The starting design is a helical minibinder of 82 residues, set against coatomer subunit epsilon from Pisolithus microcarpus 441.

Target sequence: MAVTLLGQGDREGALGIFDLAFHDCELDDIRLLLLLKLILVFESGNQEGAIKRIELLAARANDDSDNDATYLYAQVLAVMHMKKGDYGRAIPLIERVKNLAPNNKQHPPLMTISFIFGWSFDQPDIIAKRRLCETLYHEGRTAEATEILLNIMKTSDEDTQGSKTNAVWIAGFIQKCVMTRERAGDEAFGSSKHDDTATQSNTSS

Starting binder: DDDDDDDDTRRIIISIIIRLLRALRSGDRSKAKDLMDELIKILRESGNPEDAAVLEFLVKNFSRKTLMVIFAVLAYRLIRKR

Binder helix 3 lies against target P108, M111, T112 and F115. Helix 4 covers a largely hydrophobic surface that includes target F18, L33, L40 and I116, with salt bridges from binder K65 to target D24 and from binder R77 to target E43. The structures and affinities described here are computed, with no experimental measurement behind them. Each variant is built on the baseline, the best design so far, and compared with it.

I70Y replaces a helix 4 isoleucine that rests on target T112. Predicted affinity is far lower, and the mutation is dropped. No reliable bound arrangement emerges, so there are no new contacts to inspect, but tyrosine may be too large for this space.

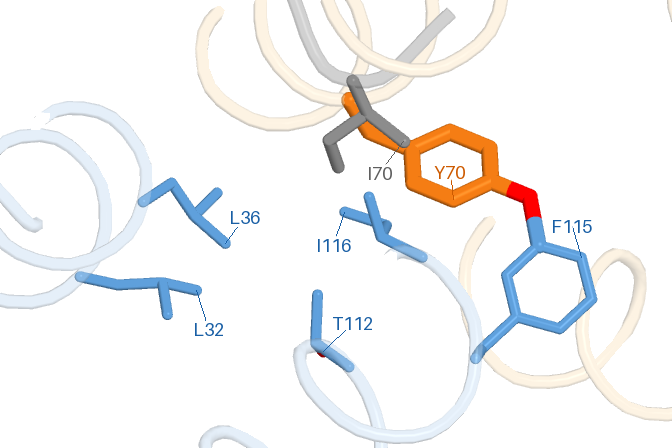
I70Y near target L32, T112 and I116, with the old side chain gray, the new one orange and target residues blue. These views use one predicted model apiece and draw its polar contacts as dashes; the text goes by what most predictions agree on, which may be fewer bonds.

L74Y changes a helix 4 leucine that touches target F115. Predicted affinity rises, and this variant becomes the baseline. The tyrosine keeps that contact and also reaches target I116, probably because a broad aromatic ring covers more of the hydrophobic patch.

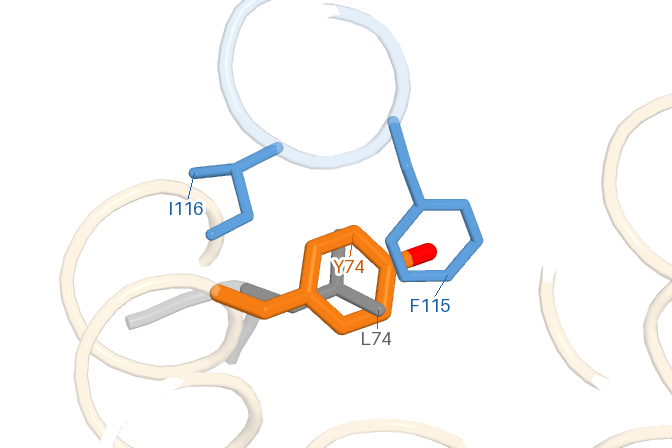
L74Y beside target F115 and I116.

L55M alters another neighbor of target F115, this time in helix 3. The variant has lower predicted affinity and is set aside. Methionine touches the same residue, so the contacts do not explain the loss, although a more flexible side chain may cost more to hold in place.

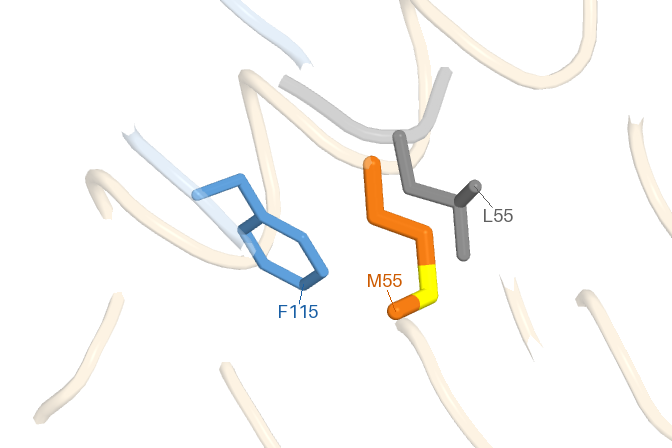
L55M beside target F115.

R25A removes a helix 1 arginine that has no lasting contact with the target. Predicted affinity falls, so the arginine stays. Alanine makes no steady contact either, leaving the cause unclear.

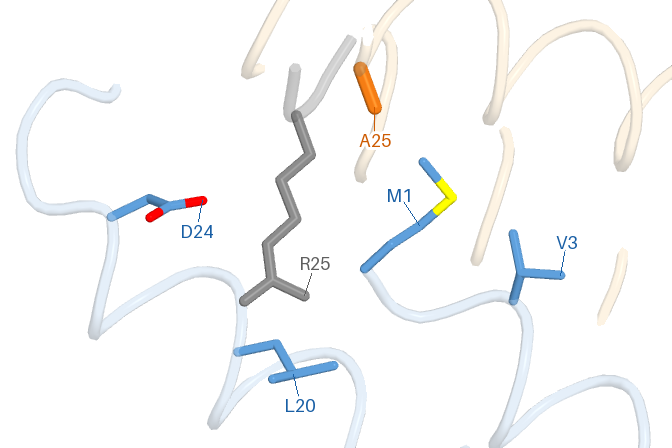
R25A with target M1, V3, L20 and D24.

F62Y adds a hydroxyl to a binder loop residue that lies against target L32 and P108. Affinity is predicted to be higher, and the mutation joins the baseline. The ring retains both partners and now meets target D29. Tyrosine plausibly suits a place where hydrophobic surface borders an acidic side chain.

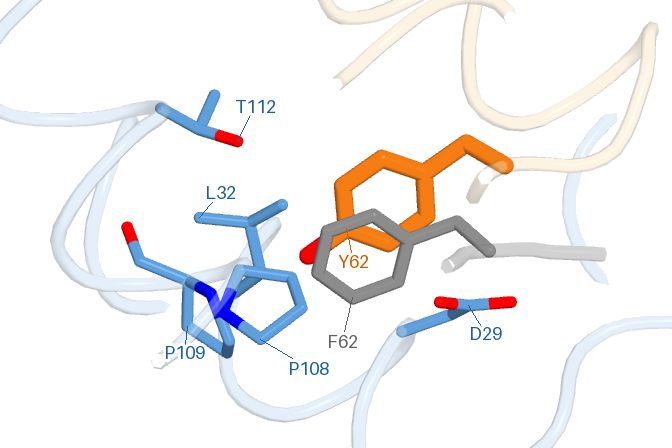
F62Y among target D29, L32 and P108.

F57I+K65M changes a helix 3 ring that touches target Q106, P108 and M111, and a lysine that in this baseline only grazes target D24. Predicted affinity is about the same, and neither mutation is kept. Binder I57 loses target P108, which binder N61 picks up, while M65 remains marginal. Binder R80 also comes near the like-charged target R11. Small gains and losses may cancel.

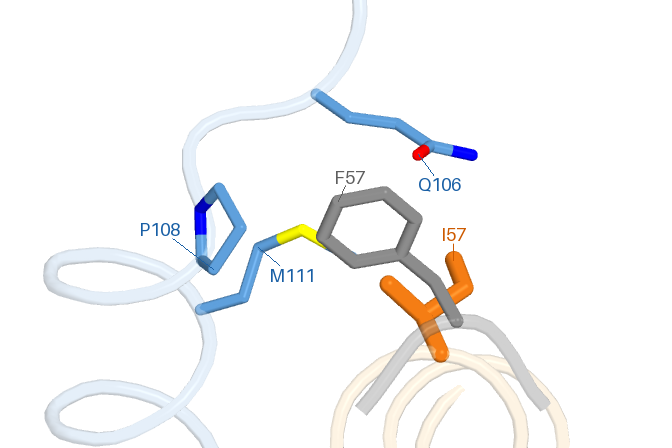
F57I with target Q106, P108 and M111.

N61H+T66I replaces a helix 3 asparagine with no steady target contact and a helix 4 threonine that now just brushes target D29. The pair gives higher predicted affinity, and both mutations are carried forward. Binder H61 settles against target P108, and I66 against target D29 and L33. Binder K65 gains a hydrogen bond to the backbone of target H23, while Y62 loses target D29. A ring against proline and a nonpolar group against leucine could each help, but their contributions cannot be separated.

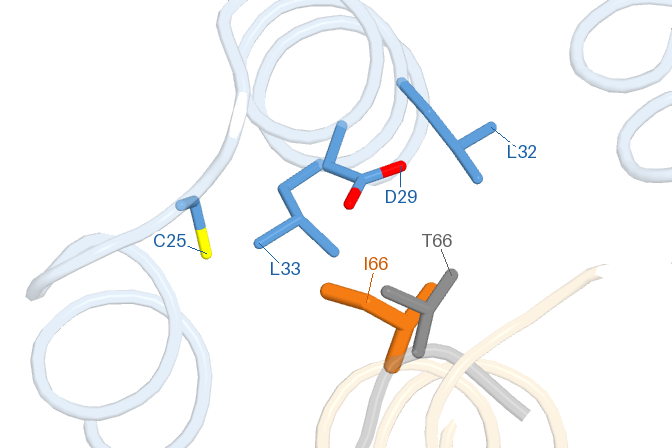
T66I with target C25, D29, L32 and L33.

V69A+R77M changes two helix 4 residues. The valine touches target F18 and L33. The arginine forms a salt bridge with target E43, lies against target I116 and F117, and hydrogen-bonds to the latter's backbone. Predicted affinity hardly moves, and the baseline stands. Binder A69 retains only target F18, and M77 only target F117. New contacts elsewhere, including binder V73 with target F117, may compensate, and the salt bridge appears dispensable in this combination.

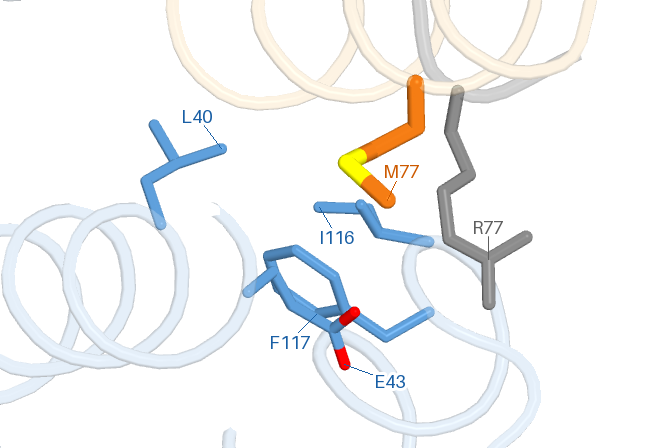
R77M with target L40, E43, I116 and F117.

V54L+F57V enlarges a helix 3 valine touching target M111 and F115, and shrinks the ring on target Q106, P108 and M111. With predicted affinity essentially level, the pair is not adopted. Binder L54 adds target S114, while V57 gives up target P108, so one mutation might be offsetting the other.

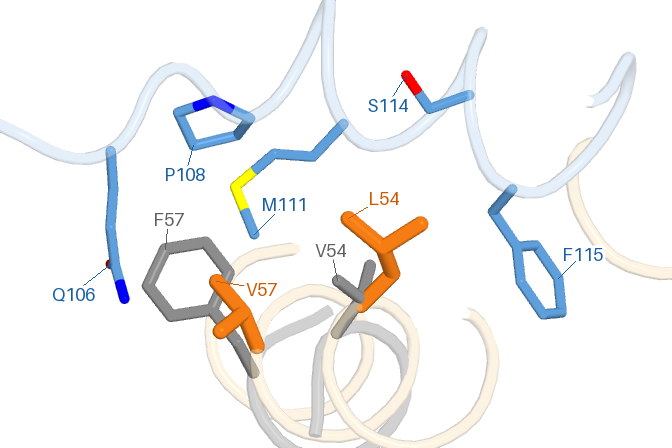
V54L+F57V with target Q106, P108, M111, S114 and F115.

V54L alone makes the same substitution beside target M111 and F115. Predicted affinity is again about unchanged, and valine stays. Leucine still reaches target S114, evidently to little benefit. This argues against an offset in the previous variant and suggests that F57V is itself nearly neutral there.

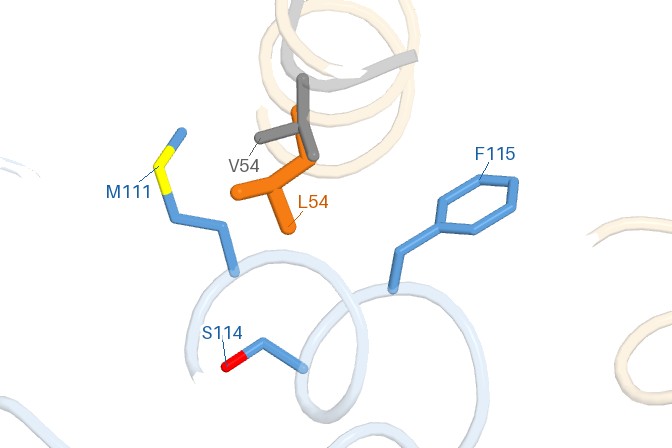
V54L with target M111, S114 and F115.

K65S shortens the lysine that now touches target A21 and hydrogen-bonds to the backbone of target H23. The baseline is retained, as predicted affinity is similar. Serine has no steady contact with the target, which suggests that the lysine's interactions add little, perhaps because water competes for the same polar groups.

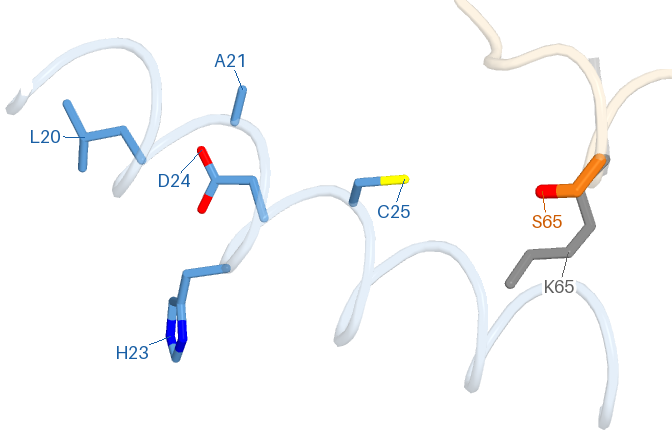
K65S near target A21, H23 and D24.

R22Y+A72W places aromatic rings at two binder positions that only skim the target, at M1 and L6 respectively. No clear change in predicted affinity follows, and neither is kept. Binder Y22 finds no steady partner. W72 reaches target L6, A14 and I17, but binder Y76 loses target L6, so the tryptophan may partly be taking over surface that was already covered.

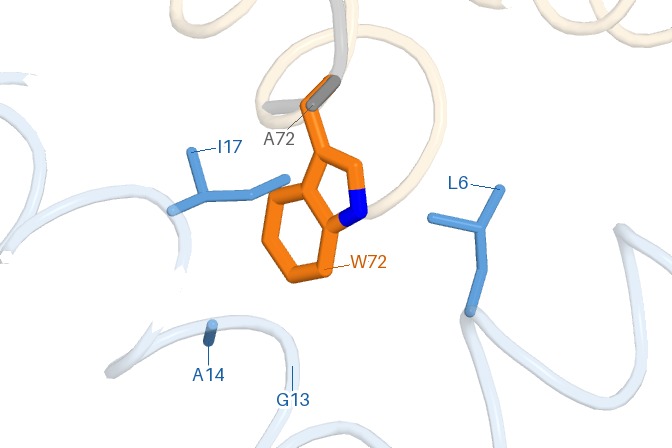
A72W with target L6, A14 and I17.

L55V+V73L trims the leucine on target F115 and lengthens a helix 4 valine touching target F18, L40 and I116. Predicted affinity stays close to the baseline, which is left as it is. Binder V55 still meets target F115, while L73 exchanges target L40 for L36. Binder I70 and F71 gain contact with target F115 as binder L43 and L58 lose it. The packing seems to be redistributed without improving.

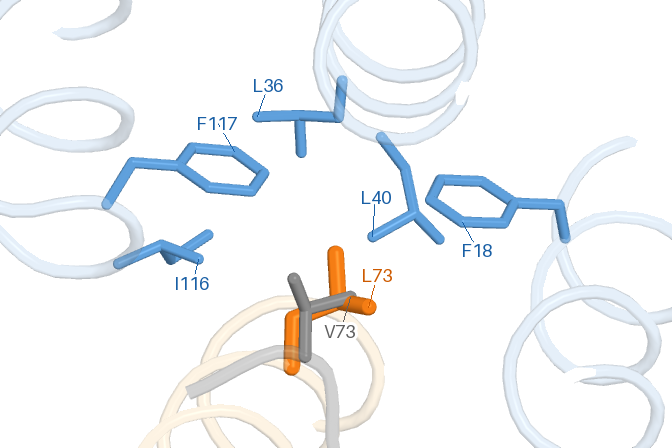
V73L with target F18, L36, L40 and I116.

Y62D+R77N replaces the loop ring on target L32 and P108, along with the arginine that engages target E43, I116 and F117. Predicted affinity drops sharply, and the variant is discarded. The binder has no dependable placement. Aspartate removes hydrophobic cover and would put a negative charge near target D29, making it a likely culprit, though the short, polar asparagine could also contribute.

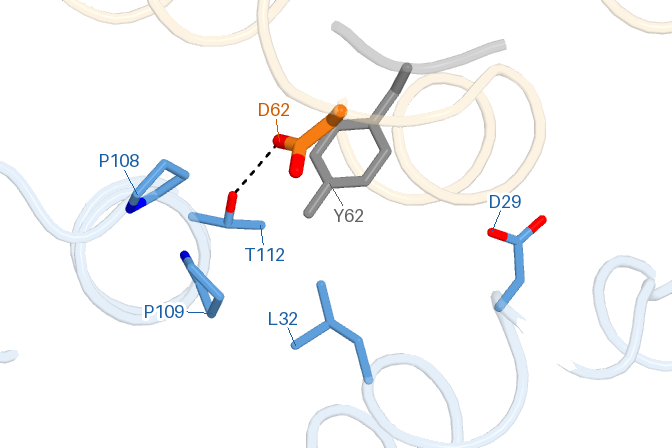
Y62D with target D29, L32 and P108.

L58I moves the branch point of a helix 3 side chain lying on target T112 and F115. The two designs have comparable predicted affinity, so leucine remains. Isoleucine keeps both contacts, while binder I70 gains target L32 and binder Y62 loses target P108. Either isomer appears to fit.

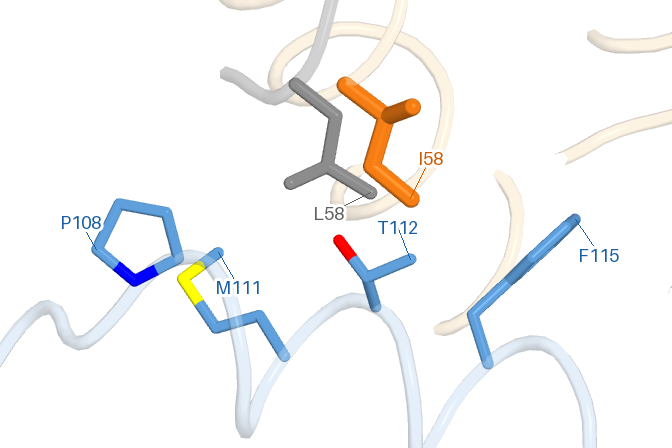
L58I with target T112 and F115.

Y74F+R77M removes the hydroxyl from the ring on target F115 and I116, and replaces the arginine paired with target E43. Predicted affinity holds about steady, and the baseline is unchanged. Binder F74 keeps both contacts, suggesting that the ring matters more than the hydroxyl. M77 touches only target F117, but binder R80 now hydrogen-bonds to the backbone of target E43, which may make up for some of the loss.

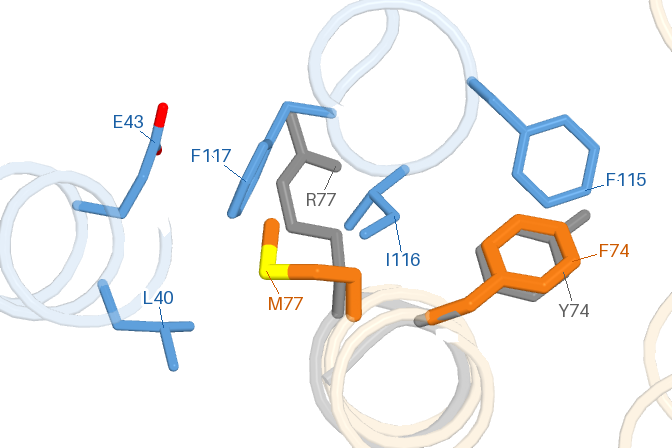
Y74F+R77M with target E43, F115, I116 and F117.

Y76W enlarges a helix 4 ring that touches target L6 and L40. There is little difference in predicted affinity, and tyrosine is retained. Tryptophan keeps target L40 but trades L6 for target D10 and R11, apparently an even exchange.

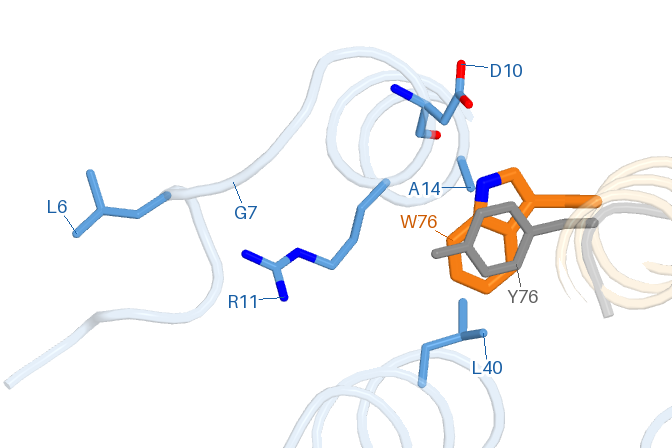
Y76W with target L6, D10, R11 and L40.

The best design overall carries N61H+F62Y+T66I+L74Y. Its predicted affinity is far higher than that of the starting design, and its interface is modelled with confidence.

Final binder: DDDDDDDDTRRIIISIIIRLLRALRSGDRSKAKDLMDELIKILRESGNPEDAAVLEFLVKHYSRKILMVIFAVYAYRLIRKR

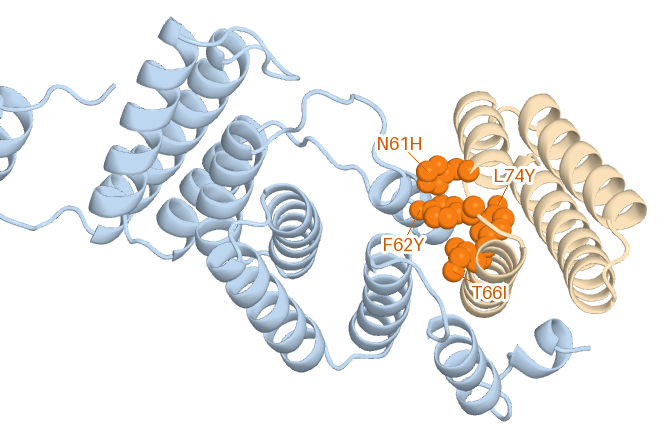
The final complex, with the target pale blue, the binder pale orange and the side chains that differ from the start as orange spheres.

The predictions favor a mainly hydrophobic interface carried by binder helices 3 and 4 and the loop between them. They favor an aromatic ring at binder position 74, over target F115 and I116, and tyrosine at 62, against target L32 and P108. Histidine at 61 and isoleucine at 66 are favored as a pair, covering target P108, D29 and L33. Binder positions 54, 55, 58, 69, 70 and 73 supply aliphatic packing around target F18, M111, T112, F115 and I116, where modest changes in size or branching mostly bring no predicted gain.

Binder positions 57, 65, 72 and 76 appear more tolerant, and methionine can stand in for arginine at 77 in the combinations tried. The predictions weigh most heavily against tyrosine at 70 and against aspartate at 62 combined with asparagine at 77. They also disfavor methionine at 55 and alanine at 25, even though position 25 makes no steady contact with the target.